Nanobody mutants against ComFB

The target is competence protein ComFB from Bacillales: MEREYTNVMEEIVVTWVQVLMSGMEYQTFCSCGKCKNDIITLSLNNLPNYYVTTEEGRKRIFGNLNTEENRKWINKRIINAIHVVGQYPKH

The starting nanobody, numbered sequentially along the chain, is: EVQLVESGGGLVQAGGSLRLFCAASGFTLSRSTMAWLRQAPGKRREWVALIFRYGYTYYADSVKDRFTISRDNAKNTVSLQMNSLKPEDTAIYFCARIGPNGDDLWGQGTQVTVSS

Predicted starting complex, target first:
């Protein structure tokens, strides 16, 4: 029985925040749980939502968002959020 | 209990090739986002390759066109084919499952040493 909906953009953003924060370029920024949550939240508030209720819908939307063009577009907003939170940590 | 176990590391000459393996137990790899990361002595960990659910892959610029991440659903493993290895590729290589709630799962790592 299917009783939930999920935002595909959230899964993508959480993944890239974890990956990018592990990269050499951003290793000097705070990576505590609070700072990561602030980065994720700021990123999601500046990106479109894609809610789905089925696995078929999730796969289709996920594939559409995980192109190189969309990756660059999404990552640019995540990187901006990393810099904003990194300059003004609230922890 | 869920686990990730890396293998296939070793000593290799510059210009050589090596294939790393990551075996998962307790969960199905095909439904997970998996990554390879590495940590050189005295440096912070850096990502190397990523394979999303549904098979989409991405690579760090430093390894693009030399490394290939792939998944074997029958064996429940992820592998990293590393070609044209350089001394700067020397590191402990970690396999990771990236969790949707920040509950990442890590292996213990396997050493790769590239001699000049």
């Amino acid at each position: 029985m299917e009783r939930e909906y999920t935002n595909v953009m959230e899964e993508i953003v959480v993944t890239w925040v974890q990956v990018l924060m592990s990269g050499m370029e951003y290793q000097t920024f705070c990576s505590c749980g609070k700072c990561k949550n602030d980065i994720i939240t700021l990123s999601l508030n500046n990106l479109p939502n894609y809610y789905v209720t089925t696995e078929e819908g999730r796969k289709r939307i996920f594939g559409n968002l995980n192109t190189e063009e969309n990756r660059k577009w999404i990552n640019k907003r995540i990187i901006n959020a990393i810099h904003v939170v990194g300059q003004y940590p609230k922890h | 209990e869920v686990q990730l176990v890396e293998s296939g590391g070793g000593l290799v000459q510059a210009g050589g090739s090596l294939r790393l393996f990551c075996a998962a137990s307790g969960f199905t790899l095909s439904r997970s986002t998996m990554a390879w990361l590495r940590q050189a002595p005295g440096k912070r960990r850096e990502w190397v390759a990523l394979i999303f659910r549904y098979g989409y892959t991405y690579y760090a610029d430093s390894v693009k066109d030399r490394f290939t991440i792939s998944r074997d659903n029958a064996k429940n493993t992820v592998s990293l084919q590393m070609n044209s290895l350089k001394p700067e590729d020397t590191a402990i290589y970690f396999c990771a499952r990236i969790g949707p709630n920040g509950d990442d799962l890590w292996g213990q790592g396997t050493q790769v040493t590239v001699s000049s």

Nothing here is measured, as both the structures and the effects of mutations are computed predictions.

The first mutant is R53Y. The binder's R53, in CDR2, forms a salt bridge with target E11 but also sits near the like charge of target R58. The mutation is predicted to be deleterious. No reliable binding pose emerges, so whether the lost charge or the bulky ring is responsible is unclear.

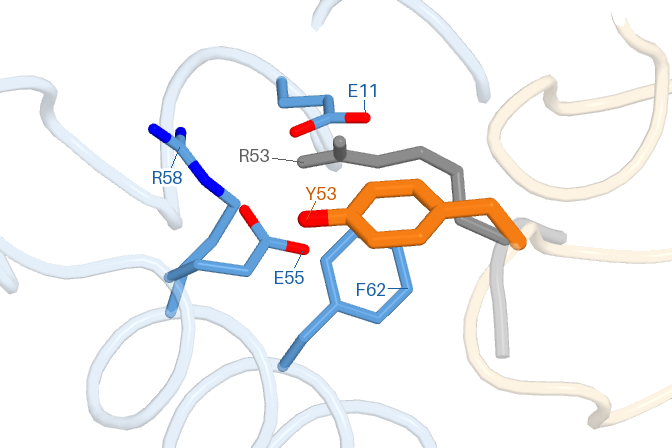
R53Y laid onto the earlier design's pose, with the old side chain gray, the new one orange, and target E11, E55, R58 and F62 blue. The close-ups each come from a single predicted structure, whose polar contacts are dashed; some don't hold up in repeat predictions, and the text doesn't count them.

R53V replaces the same salt-bridging arginine with a small, branched hydrophobic residue. This is predicted to be neutral. V53 rests against target F62, and that nonpolar contact, with relief from the repulsion of R58, may offset the lost salt bridge.

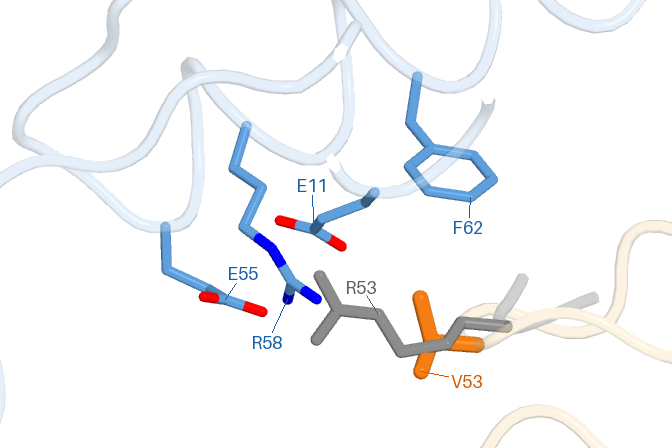
R53V with target E11, E55, R58 and F62.

G99L adds a side chain in CDR3, where the glycine only grazes target V14. Predicted binding is essentially unchanged. L99 hydrogen-bonds to target Q18 through its backbone, so the leucine side chain itself seems to contribute little.

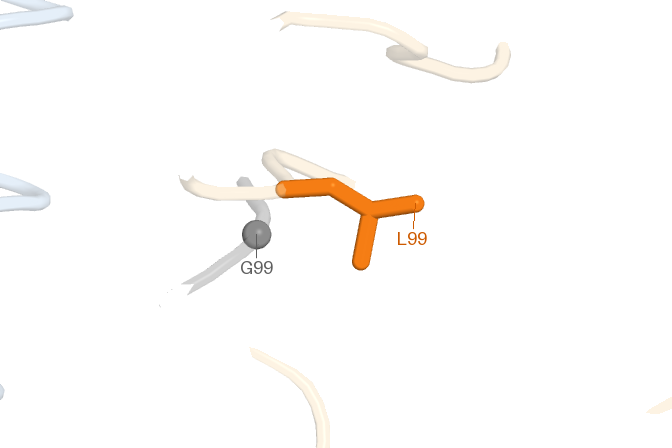
G99L, with no target residue near enough to show.

G102H changes another CDR3 glycine, which lies at the edge of contact with target Q18. The predicted effect is neutral. H102 reaches target N37, both touching it and hydrogen-bonding to it, but an exposed polar contact may offer little over contact with water.

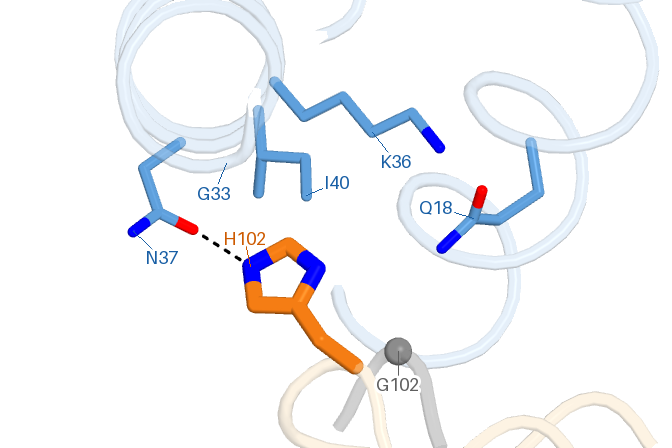
G102H with target Q18, G33, K36, N37 and I40.

Y56T shortens a CDR2 tyrosine that lies across target F62, G63 and N66. Predicted binding is weaker, and the mutant has no dependable pose. Losing the ring's contacts is one possible cause, though this mutant alone cannot establish it.

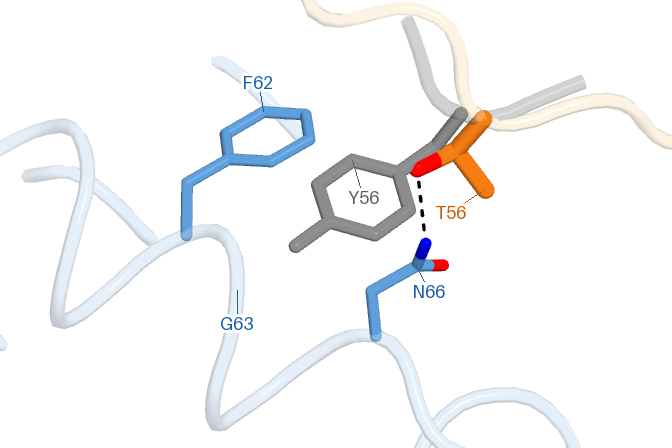
Y56T with target F62, G63 and N66.

R53G removes the side chain that pairs with target E11. The change is predicted to be deleterious, and the binder cannot be placed with confidence. Unlike valine, glycine offers nothing in exchange for the salt bridge, and it may also loosen the loop.

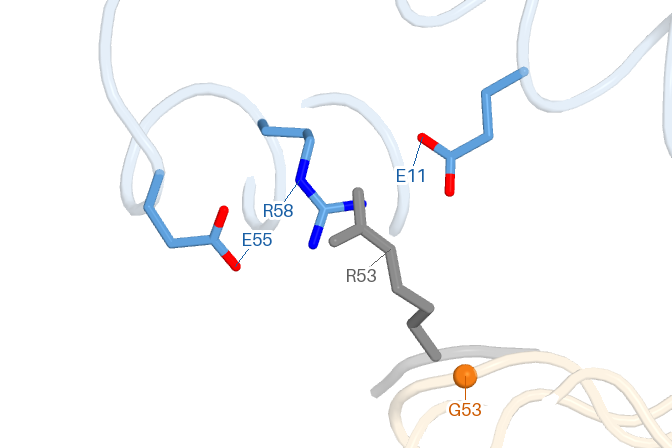
R53G with target E11, E55 and R58.

L50M alters the CDR2 leucine that sits against target T15 and W16. Binding is predicted to weaken, leaving the pose uncertain. Methionine is also hydrophobic, so the branched, less flexible shape of leucine may be what suits this patch of helix.

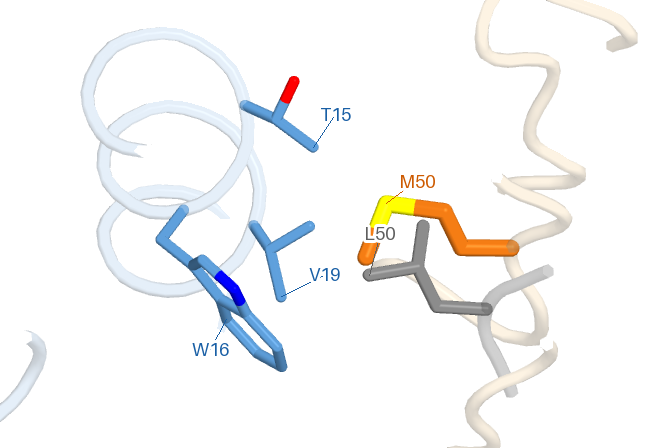
L50M with target T15, W16 and V19.

Y56S puts a serine in place of the ring covering target F62, G63 and N66. It is predicted to be neutral. S56 only brushes N66, so the ring appears dispensable, and its loss cannot by itself account for Y56T. The contacts do not explain why serine and threonine differ.

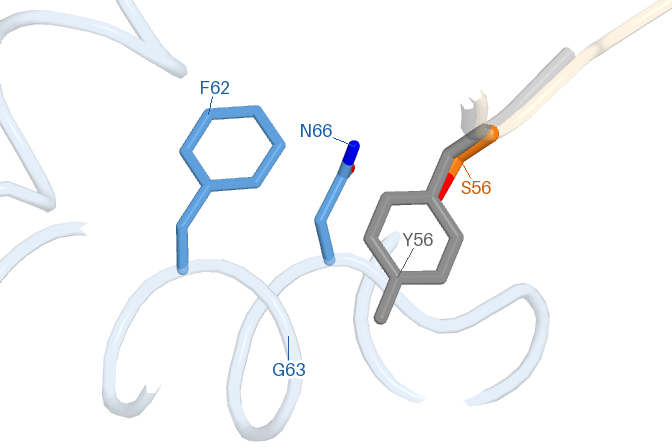
Y56S with target F62, G63 and N66.

Y54G strips CDR2 of a tyrosine that hydrogen-bonds to target E55 and leans on target K59 and F62. The prediction is for weaker binding, with no trustworthy pose. Glycine can supply neither a side-chain hydrogen bond nor much contact surface, which probably accounts for the loss.

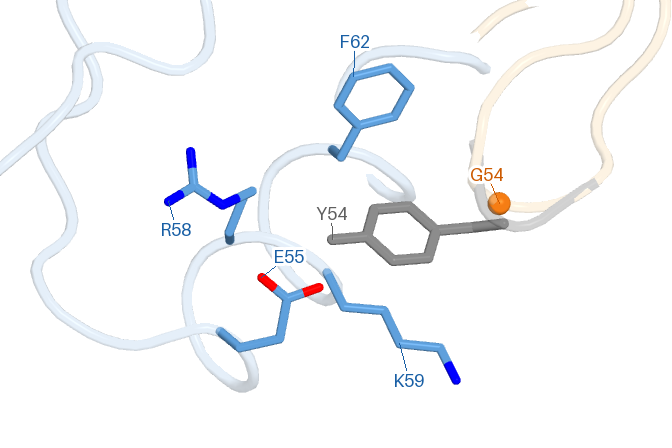
Y54G laid onto the earlier design's pose, with target E55, R58, K59 and F62.

G102R places a long, positive side chain where the glycine skims target Q18. Predicted binding stays about the same. R102 lies against target G33 and N37 without finding a salt bridge, while the binder's R45 loses its backbone hydrogen bond to target Q27. The gains and losses may cancel.

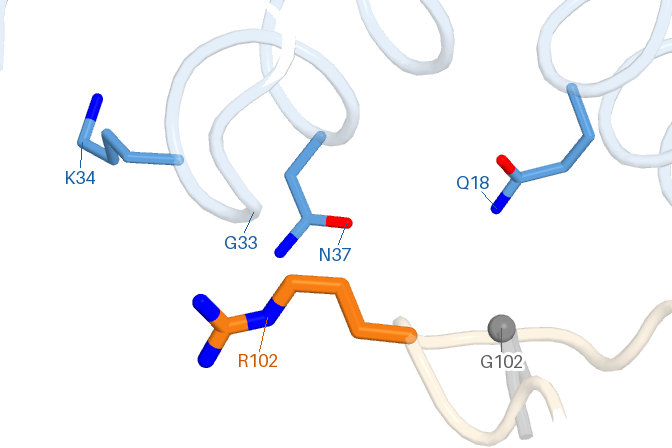
G102R with target Q18, G33, K34 and N37.

Y58N changes the CDR2 tyrosine that rests on target W16 and R71. It is predicted to be beneficial, and the mutant replaces the starting design as the running best. N58 keeps both contacts and adds a hydrogen bond to R71. Elsewhere, binder D61 gains a salt bridge with target K72, and binder R44 and I98 reach target E25 and V19, respectively. Binder R45 loses its backbone bond to target Q27, and binder L50 leaves target T15. The compact amide probably suits the arginine and lets the nanobody settle into a somewhat different position.

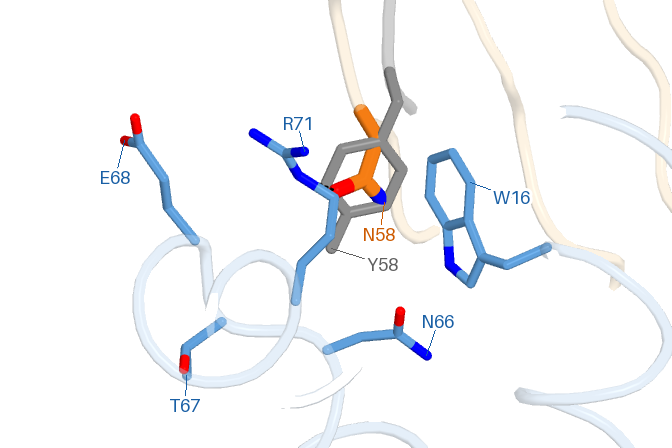
Y58N with target W16, N66, E68 and R71.

Y54Q is made on this running best, in which binder Y54 hydrogen-bonds to target E55 and R58 and contacts E55, K59 and F62. The mutation is predicted to be neutral. Q54 stays on F62 and hydrogen-bonds to target E11 instead, while binder L50 trades target V19 for T15. Taken with Y54G, this suggests that the position needs reach and a polar tip, though not necessarily a ring.

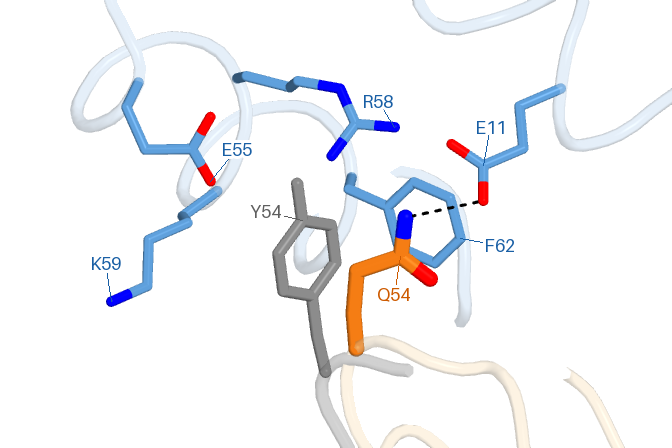
Y54Q with target E11, E55, R58, K59 and F62.

N58R replaces the binder asparagine that touches target W16 and hydrogen-bonds to target R71. This is predicted to be strongly deleterious. The new arginine still contacts both, but it loses the hydrogen bond and puts a positive charge beside R71. The contacts that binder R44, D61 and I98 gained with Y58N also disappear. Repulsion probably pushes the binder out of that arrangement.

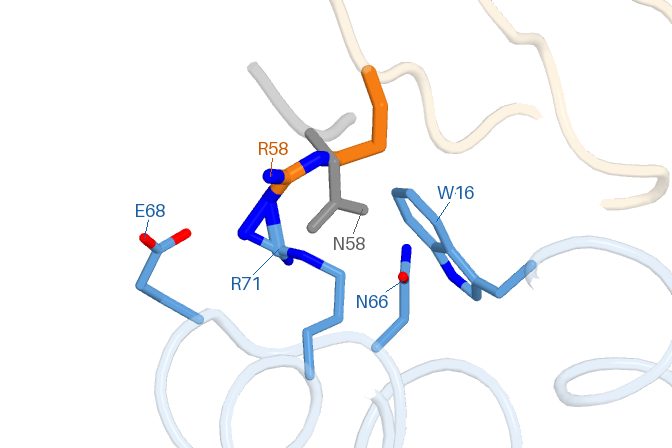
N58R with target W16, N66, E68 and R71.

G99T substitutes the glycine that now lightly touches target V14 and Q18. Predicted binding is little changed. Like leucine, threonine makes a backbone hydrogen bond to Q18, again suggesting that the side chain matters little here.

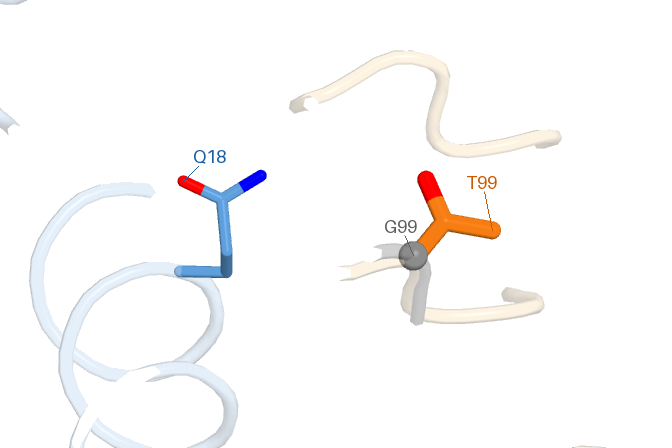
G99T with target Q18.

F52W enlarges the CDR2 ring that contacts target T15, W16, F62 and N66. Predicted binding is stronger, making Y58N+F52W the running best. W52 keeps T15, W16 and F62, and gives up N66 for target I12. The larger indole probably fills this mostly nonpolar surface more completely. Binder Y54 now touches target E11 and hydrogen-bonds to it instead of E55, while binder R44 and L50 lose contact with target M24 and V19, respectively.

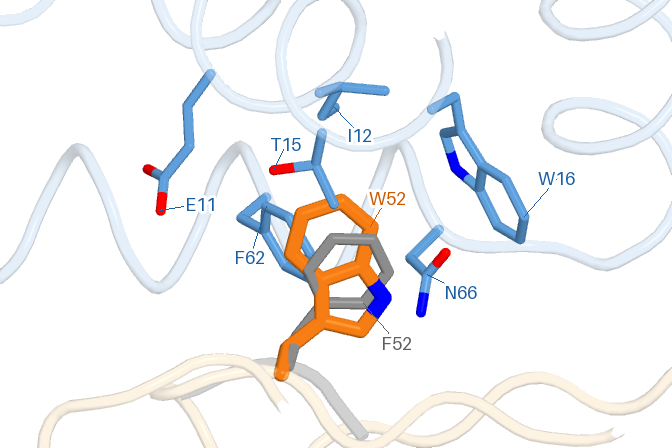
F52W with target I12, T15, W16, F62 and N66.

G102L replaces a glycine that is now just within reach of target Q18 and K36. The mutation is predicted to be beneficial and is added to the running best. L102 nestles against Q18, K36 and target I40. Binder D103 and D104 make backbone hydrogen bonds to Q18, replacing the earlier bond from D104. Binder R44 regains target M24, and binder D61 loses a salt bridge with target R71. Leucine probably suits I40 and the nonpolar stems of Q18 and K36 better than histidine or arginine, although those were tried on the starting design.

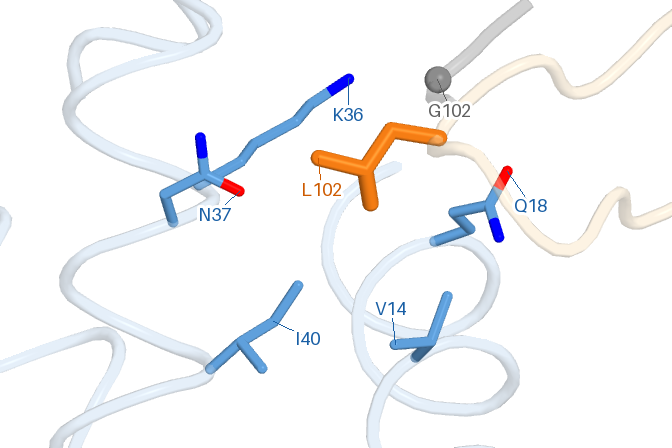
G102L with target V14, Q18, K36, N37 and I40.

Y56R exchanges the tyrosine lying on target F62 and G63 for a charged residue. Predicted binding is much weaker. R56 touches only F62, and binder L50 regains target T15. Since serine is tolerated in the starting design, lost contact area seems an incomplete explanation. An unpaired charge beside F62 may be costly, but the contacts do not settle it.

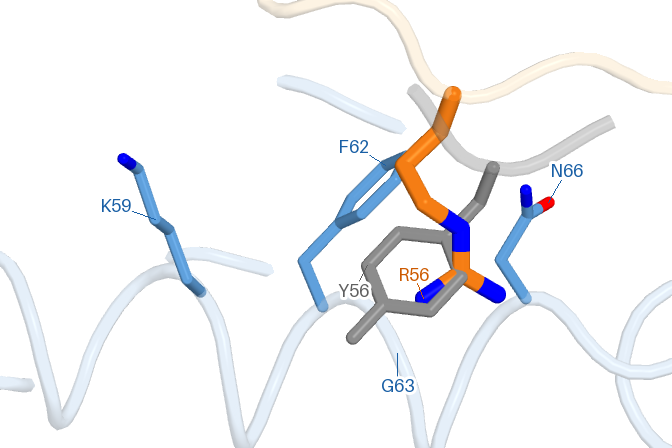
Y56R with target K59, F62, G63 and N66.

The best design overall is Y58N+F52W+G102L, which has a confidently modelled interface and much stronger predicted binding than the start: EVQLVESGGGLVQAGGSLRLFCAASGFTLSRSTMAWLRQAPGKRREWVALIWRYGYTNYADSVKDRFTISRDNAKNTVSLQMNSLKPEDTAIYFCARIGPNLDDLWGQGTQVTVSS

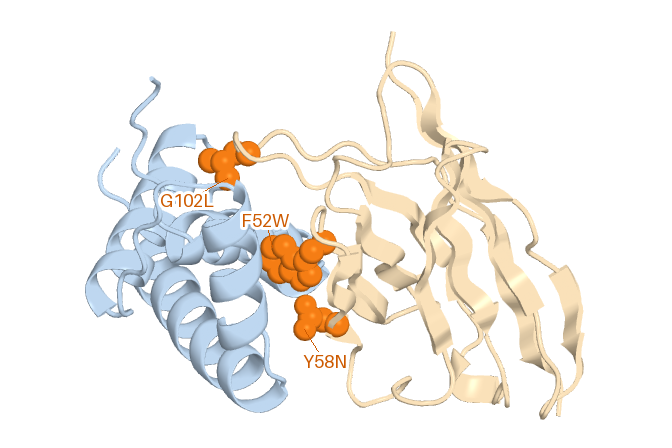
The final complex, with the target pale blue, the binder pale orange and the mutated side chains as orange spheres.

The predictions favor a binder that covers the target's helical surface around I12, T15, W16 and F62 with nonpolar side chains. Tryptophan does this best of the residues tried at binder position 52, and leucine is preferred to methionine at 50. Binder W47 and I98 extend the coverage to target V19, though neither was varied. In CDR3, the favored choice at 102 is leucine against target Q18, K36 and I40, with nearby backbone groups hydrogen-bonding to Q18. Neither side chain tried at 99 brings a predicted gain.

Around this core, the predictions favor asparagine at binder position 58, which in the final model touches target W16 and R71 and hydrogen-bonds to target N66. Position 54 suits a long side chain with a polar tip, such as tyrosine or glutamine. Arginine at 53 pairs with target E11 and E55, though valine is tolerated, and tyrosine at 56 can give way to serine. Binder R44 and D61, also unvaried, form salt bridges with target E25 and K72, respectively. The clearest changes to avoid are arginine at binder position 58, beside target R71, and arginine at 56. Glycine at 53 or 54, tyrosine at 53 and threonine at 56 are also predicted to weaken binding.